How does a small helical protein grip a surface that is part greasy helix and part polar loop? That was the problem posed by this site on a YiiX/YebB-like N1pC/P60 family cysteine hydrolase from Lactococcus. The helix offered hydrocarbon to bury, while the loops mixed rings, charges and exposed backbone groups.

The target sequence was: MEKELEVMYLKLVDQEMKENKIMEKIDNLPVVPDKTERTRARHGRWTWRDGVIAVTNNGISGRWHAGIVAPQKSWVTAESSPKTGVKLQYNFEGRGKVGNHNVWQTGVKSTSVSQDWYAGHWAGRQVGKPYNYNFYRTNNRNSFYCSQLVWAAYMDVAKVNLNTSAYDIPGARAIHPSELLYNNKVQLIYRAK

The starting design, a 63-residue minibinder, was: MSRDVRMAALGIELHAANPRVKNSPEARRLFDRVYRAVDAGDDATFAAAADELERYIERLRRR

In silico complex, binder last:
Amino acid sequence: MEKELEVMYLKLVDQEMKENKIMEKIDNLPVVPDKTERTRARHGRWTWRDGVIAVTNNGISGRWHAGIVAPQKSWVTAESSPKTGVKLQYNFEGRGKVGNHNVWQTGVKSTSVSQDWYAGHWAGRQVGKPYNYNFYRTNNRNSFYCSQLVWAAYMDVAKVNLNTSAYDIPGARAIHPSELLYNNKVQLIYRAK
Amino acid sequence: MSRDVRMAALGIELHAANPRVKNSPEARRLFDRVYRAVDAGDDATFAAAADELERYIERLRRR
Repeated sequence: MEKELEVMYLKLVDQEMKENKIMEKIDNLPVVPDKTERTRARHGRWTWRDGVIAVTNNGISGRWHAGIVAPQKSWVTAESSPKTGVKLQYNFEGRGKVGNHNVWQTGVKSTSVSQDWYAGHWAGRQVGKPYNYNFYRTNNRNSFYCSQLVWAAYMDVAKVNLNTSAYDIPGARAIHPSELLYNNKVQLIYRAK
Repeated sequence: MSRDVRMAALGIELHAANPRVKNSPEARRLFDRVYRAVDAGDDATFAAAADELERYIERLRRR
């Protein structure tokens, strides 16, 4: 059943992204320097600054995935996946080196560097909690899907709601990782390609 | 199939069945009842609410 649910969700997302030209919109996003970065680069530079959001379209089983840089260890993101639940992981950047897949990073526009650190720390404190298969139960803090973890961190630490309406249904939000890129509350600071 | 998994599947089906469902008070009422039953752990209400929502989705598909 969980595998069938994942197939259903991938199909919905693929259809929505095609109909709304989401990849085209993401490809046209300007890259700007992160809050602590002094220099421009065309595609930006990957950063381990705590609280920076990471997104890839090279997740498990071909789906999109998200994480958040966390201070609990050097060079880690906090992530949640069906296999592990919430865990600190290395080498998120490497997912952009496979085929036509990409990796992006965004920063939240309205938050301070300190708030970003606390959001990363908040996400890292969730390590050990299980994966949340119910994409619509985003207020659940006892289990997390990947983008819910990031959304909850910024909601609970800074009262910044990173959800968009893209996948919402009446009475329930759903947060797809692409909403953490194509979103007027964030700025793109790095893209691998 | 757990209640969480069935609720998520119904939500995906609801979204796919009618792009305008995002603004439907009827869809909201039906999904809210499922959601509250999941949160409460109320098996009898969940079964009835999930079945009702499923029938609603079938009607949307026949439009």

All structures were computed, as was every verdict on whether a change helped, hurt or preserved binding; nothing was measured. The binder's first helix lay against the target's helix around Leu5 and Leu12 and its loop around Asn134. The second helix met target Arg137 and the loop around Pro170. Each step mutated the baseline, meaning the best design up to then.

We begin with A27M, in the binder's second helix, where alanine rested against target Pro170. There was reason to expect that this made binding much weaker. No reliable bound arrangement emerged, perhaps because a spot that suited a methyl group had no room for methionine.

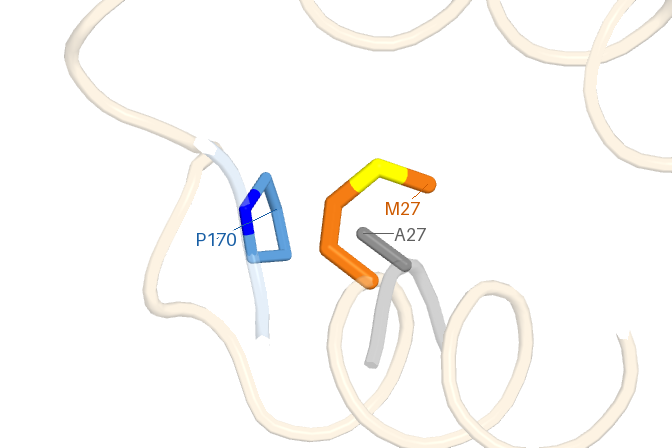
A27M beside target Pro170, with the old side chain in gray, the new one in orange and the target in blue. In every panel, a dashed line is a polar contact in that particular model; some don't hold up in repeat predictions, and the text doesn't count them.

Next came D4Q/F31V. In the first helix, Asp4 hydrogen-bonded to target Asn134 and formed a salt bridge with Arg137; in the second, Phe31 nestled against target Tyr136, Ile169 and Ala172. With both mutations in the sequence, predicted affinity was far lower. The complex could not be modelled with confidence. A charge and an aromatic ring had gone together, so neither could be blamed alone.

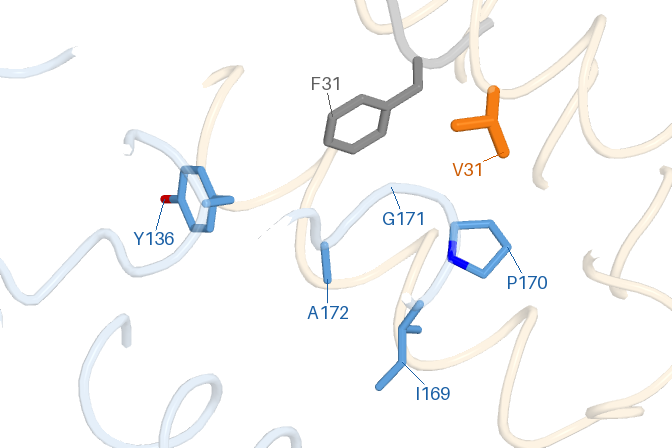
F31V among target Tyr136, Ile169 and Ala172.

F31I changed only the phenylalanine in that hydrophobic patch. Set against the baseline, this variant was computed to be a much weaker binder. Its placement, too, was uncertain. Isoleucine is greasy, but like valine it is shorter and branched near the backbone, so the patch probably needed the reach and flat face of the ring.

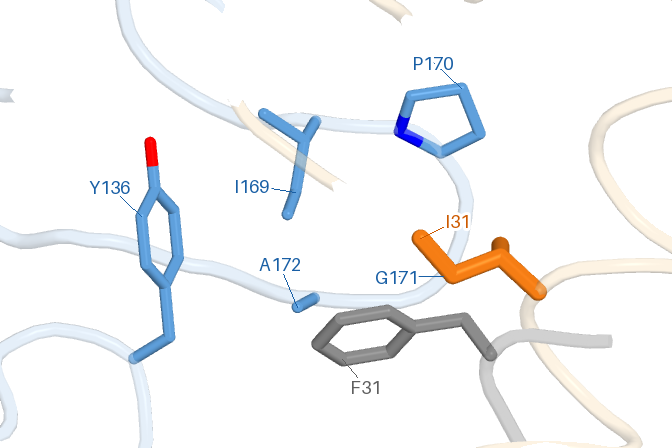
F31I with target Tyr136, Ile169 and Ala172.

One turn along, Y35M replaced a tyrosine that hydrogen-bonded to the backbone of target Tyr136 and leaned on Arg137 and Ala172. Against the baseline, the variant lost heavily on predicted affinity. Methionine only grazed target Arg137 and Gly171, and binder Ile12 and Phe31 lost contacts with target Tyr136. The tyrosine's ring and hydroxyl had apparently helped seat the wider interface.

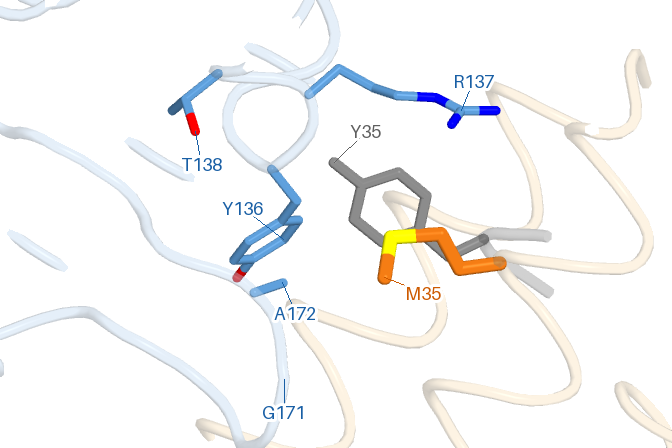
Y35M near target Tyr136, Arg137, Gly171 and Ala172.

G11W altered a first-helix glycine whose backbone hydrogen-bonded to target Tyr136. The models gave reason to expect much weaker binding. They offered no trustworthy complex. Glycine lets a helix approach very closely, and an indole ring would plausibly prevent that.

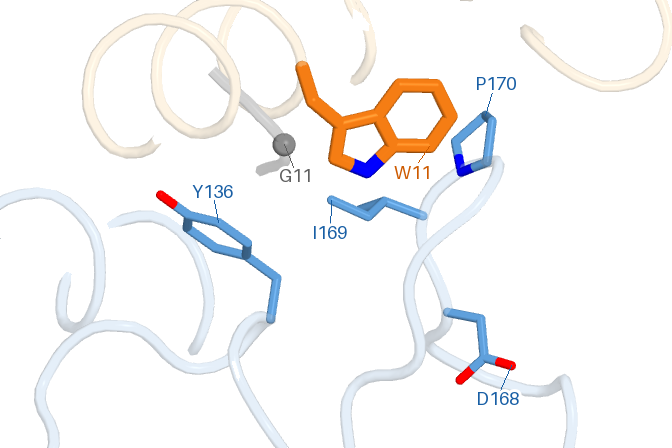
G11W with target Tyr136, Asp168, Ile169 and Pro170.

D32R reversed the charge of a second-helix residue that just brushed target Gly171. Once it was in the sequence, predicted affinity was far higher, and this became the baseline. Arginine lay against Gly171 and hydrogen-bonded to its backbone, presumably because it had the length and the donor groups that aspartate lacked. Binder Met7, Val21 and Tyr35 gained contacts with target Tyr136, Pro170 and the Thr138 backbone, respectively, while a few first-helix contacts, including Gly11's hydrogen bond, disappeared.

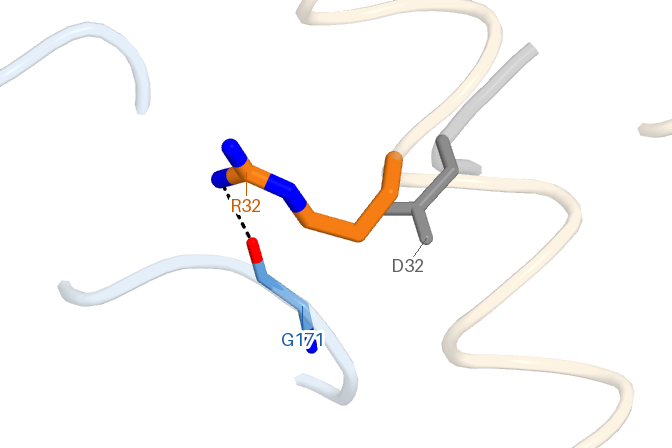
D32R beside target Gly171.

Y35W addressed the tyrosine that now hydrogen-bonded to the backbone of target Thr138 and Asn139 and touched Arg137 and Ala172. Compared with the new baseline, the variant was predicted to be a much weaker binder. It had no dependable position on the target. Tryptophan, like methionine, lacks the hydroxyl, which suggested that tyrosine's particular shape and polar tip mattered.

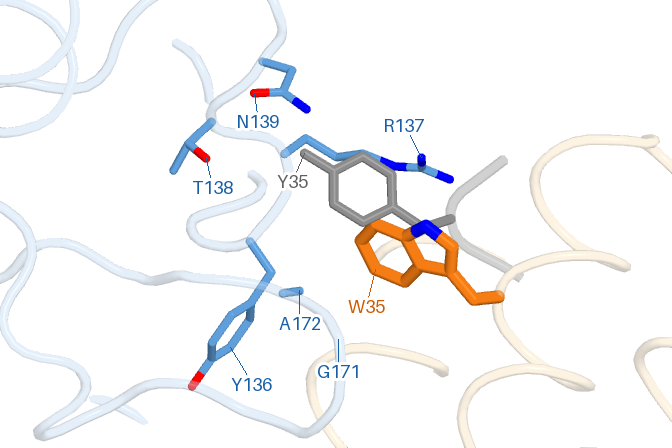
Y35W with target Arg137, Thr138, Asn139 and Ala172.

A27K returned to the alanine against target Pro170. This variant fell far behind the baseline in computed affinity. Lysine still touched the proline, but binder Val21 no longer did, and Tyr35 lost its bonds to the target backbone. The longer side chain may have levered the helix out of position.

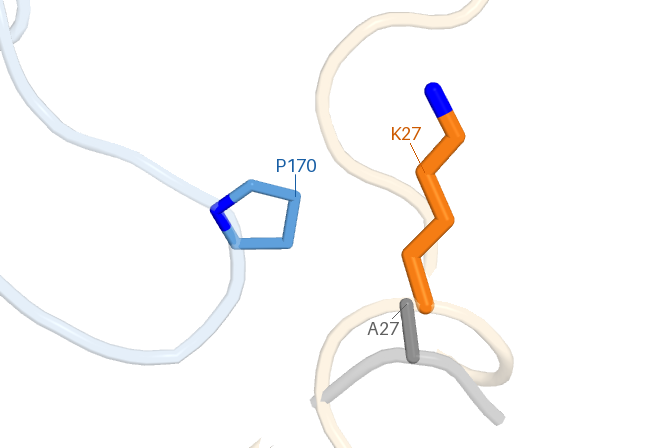
A27K beside target Pro170.

I12Q/L14Q changed two first-helix residues: Ile12, which sat against target Leu5, Met8 and Tyr9, and Leu14, which touched Pro170. There was reason to expect far weaker binding from the pair. No convincing complex was found. Burying polar amides against hydrophobic surfaces was probably costly, though the two effects could not be separated.

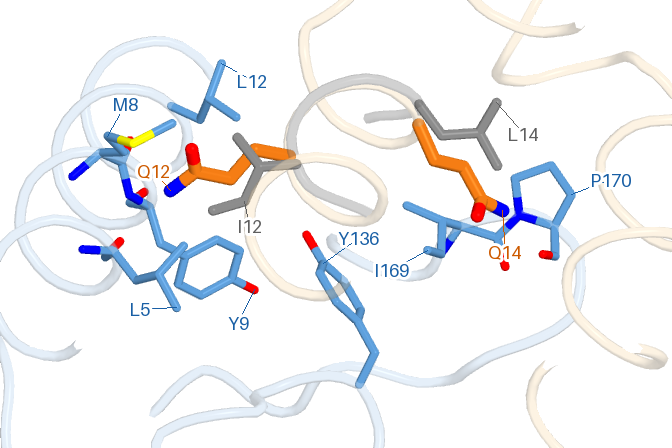
I12Q/L14Q laid onto the earlier design's pose, with target Leu5, Met8, Tyr9 and Pro170.

S24A took the hydroxyl from a serine in the binder's connecting loop that scarcely reached target Pro170. With this mutation, modelled affinity was much lower. Alanine made no consistent target contact, and contacts along the first helix were reshuffled, which did not explain so large a drop. Serine often caps the start of a helix, so an internal role was possible.

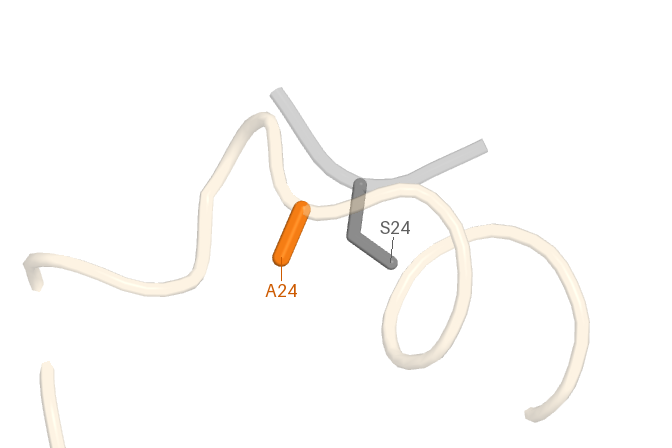
S24A, with no target residue close enough to be drawn.

A27N put a short polar side chain in place of the alanine on target Pro170. Set against the baseline, it was a much weaker binder by prediction. Asparagine kept the proline contact, while binder Val21 again lost its own. Hydrophobic, charged and polar replacements had now all fared badly, pointing to size as the likely constraint.

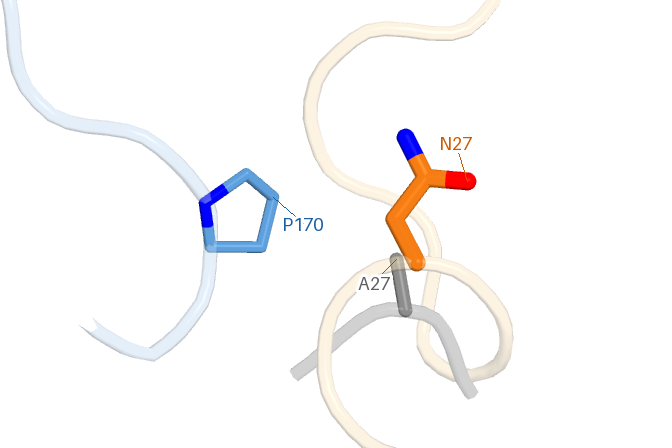
A27N next to target Pro170.

D39W replaced the second-helix aspartate that formed a salt bridge with target Arg137. The variant lost to the baseline by a wide margin in predicted affinity. Its binding mode was unresolved. Losing the charge, adding bulk, or both could have been responsible.

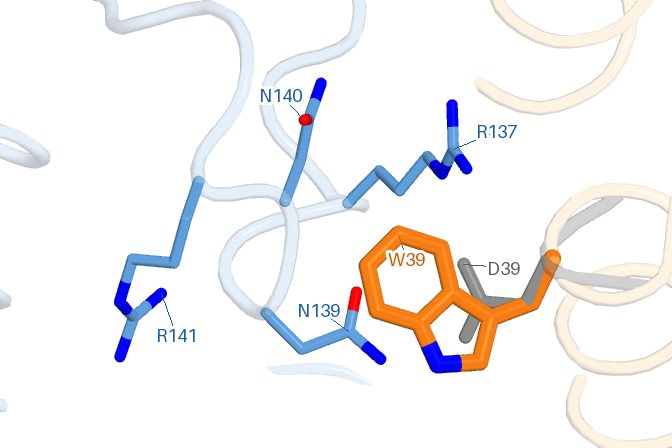
D39W laid onto the earlier design's pose, with target Arg137, Asn139 and Arg141.

V5T changed a valine early in the first helix that contacted target Glu2. Here there was reason to expect stronger binding, and the mutation joined the baseline. Threonine only skimmed target Met1, Glu2 and Leu5, so the contacts offered little explanation. A hydroxyl may simply have suited this edge, beside a charged residue, better than a methyl.

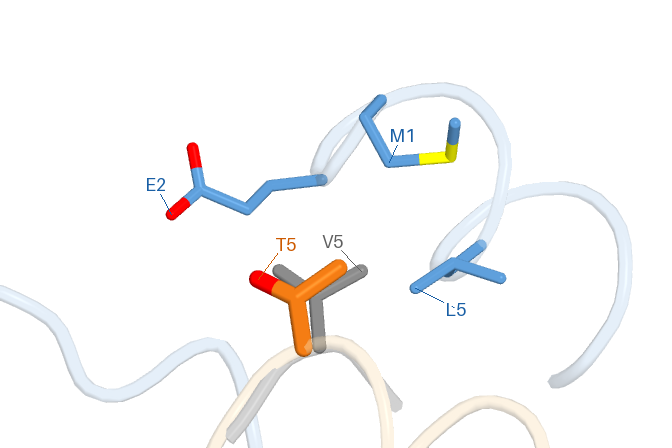
V5T near target Met1, Glu2 and Leu5.

N18H altered a binder loop residue in glancing contact with target Asp168, Ile169 and Pro170. With histidine in place, predicted affinity was essentially unchanged, and the baseline stood. The ring merely brushed target Glu16 and Asp168, apparently too lightly to matter.

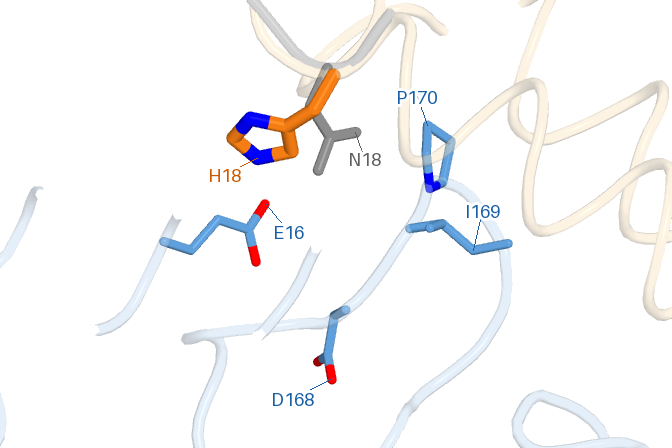
N18H with target Glu16, Asp168, Ile169 and Pro170.

D4N changed only the aspartate that hydrogen-bonded to target Asn134 and paired with Arg137. Beside the baseline, this variant was computed to be a much weaker binder. Asparagine kept the hydrogen bonds to Asn134 but lost the salt bridge, and some contacts elsewhere went too, including binder Arg32's bond to target Gly171. Because the two side chains are so alike in shape, the charge was probably what counted, consistent with the earlier variant carrying glutamine here.

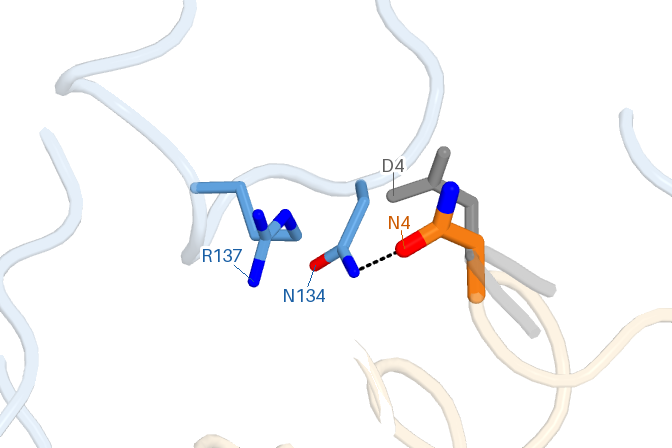
D4N with target Asn134 and Arg137.

A9L/N18L introduced leucine at a first-helix alanine touching target Leu5 and at the loop asparagine skirting target Asp168, Ile169 and Pro170. The pair beat the baseline on predicted affinity and was carried forward. Leu9 lay against target Leu5, while Leu18 stayed only lightly engaged. Binder Ala8 gained contact with target Leu5, and His15 with Tyr136, although Tyr35 and Asp39 each gave up a hydrogen bond to Asn139. Better hydrophobic packing was a plausible cause, but neither leucine was tested alone.

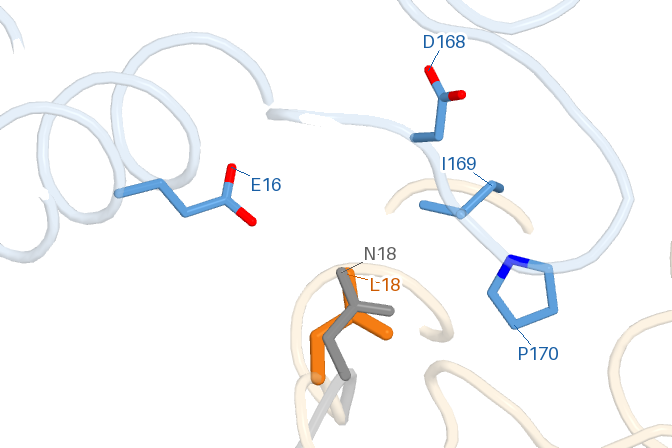
N18L near target Glu16, Asp168, Ile169 and Pro170.

R28I replaced a second-helix arginine resting on target Pro170. There was reason to expect binding neither appreciably stronger nor weaker, so the baseline was retained. Isoleucine kept the proline contact, though binder Met7 lost touch with target Tyr136 and Arg32 lost its bond to Gly171. The contact at position 28 seemed to need hydrocarbon more than charge.

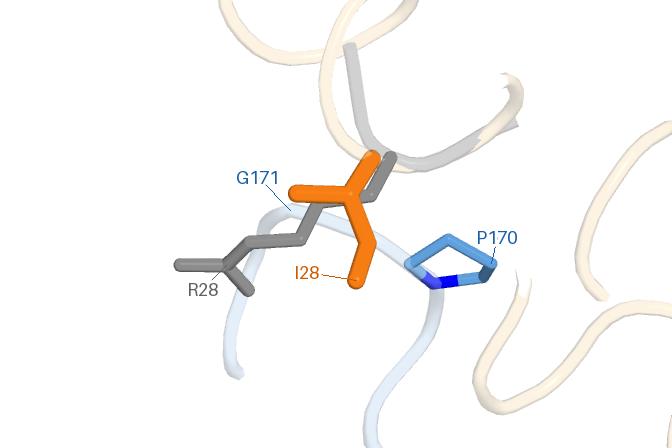
R28I beside target Pro170 and Gly171.

A8G removed a first-helix methyl group that touched target Leu5 and Asn134. Once it was gone, computed affinity was about the same, and the mutation was not kept. Glycine made only faint contacts, and binder Ile12 traded target Leu5 for Leu12. Fresh contacts from binder Thr5 and Val21 may have offset the loss.

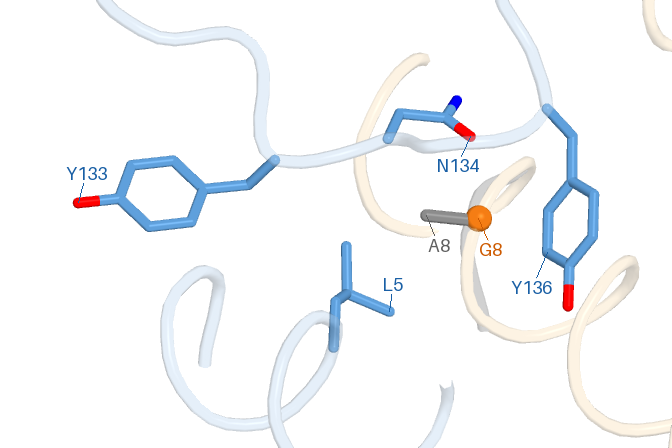
A8G with target Leu5, Asn134 and Tyr136.

The best design overall carried V5T/A9L/N18L/D32R. It had a confidently modelled interface and was predicted to bind far more strongly than the start.

Its sequence was: MSRDTRMALLGIELHAALPRVKNSPEARRLFRRVYRAVDAGDDATFAAAADELERYIERLRRR

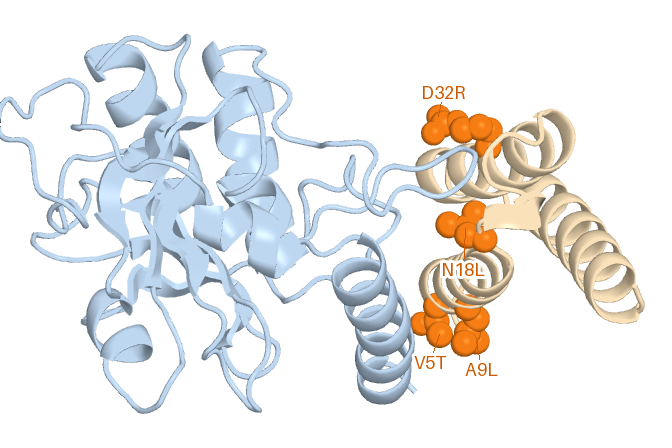
The final complex, with the target in pale blue, the binder in pale orange and the side chains that differ from the start as orange spheres.

So what did this target want? The predictions favored acidic side chains at binder positions 4 and 39, both paired with target Arg137, with the clearer case for charge at 4. They favored phenylalanine at 31 against target Tyr136, Ile169 and Ala172, tyrosine at 35 bonding to the loop backbone, and arginine at 32 reaching target Gly171.

Along the first helix, they favored hydrophobic residues at 12 and 14 and leucine at 9 together with 18, although each of those was judged only as a pair. Binder His15 also bridged target Glu16 and Tyr136, but was never varied. Threonine was preferred to valine at 5, and serine to alanine at 24, for reasons the contacts left open, while positions 8, 18 and 28 tolerated some change.

What the predictions argued against was bulk at binder Gly11 or Ala27, neutralizing the partners of target Arg137, and treating binder Phe31 or Tyr35 as interchangeable with other hydrophobic residues.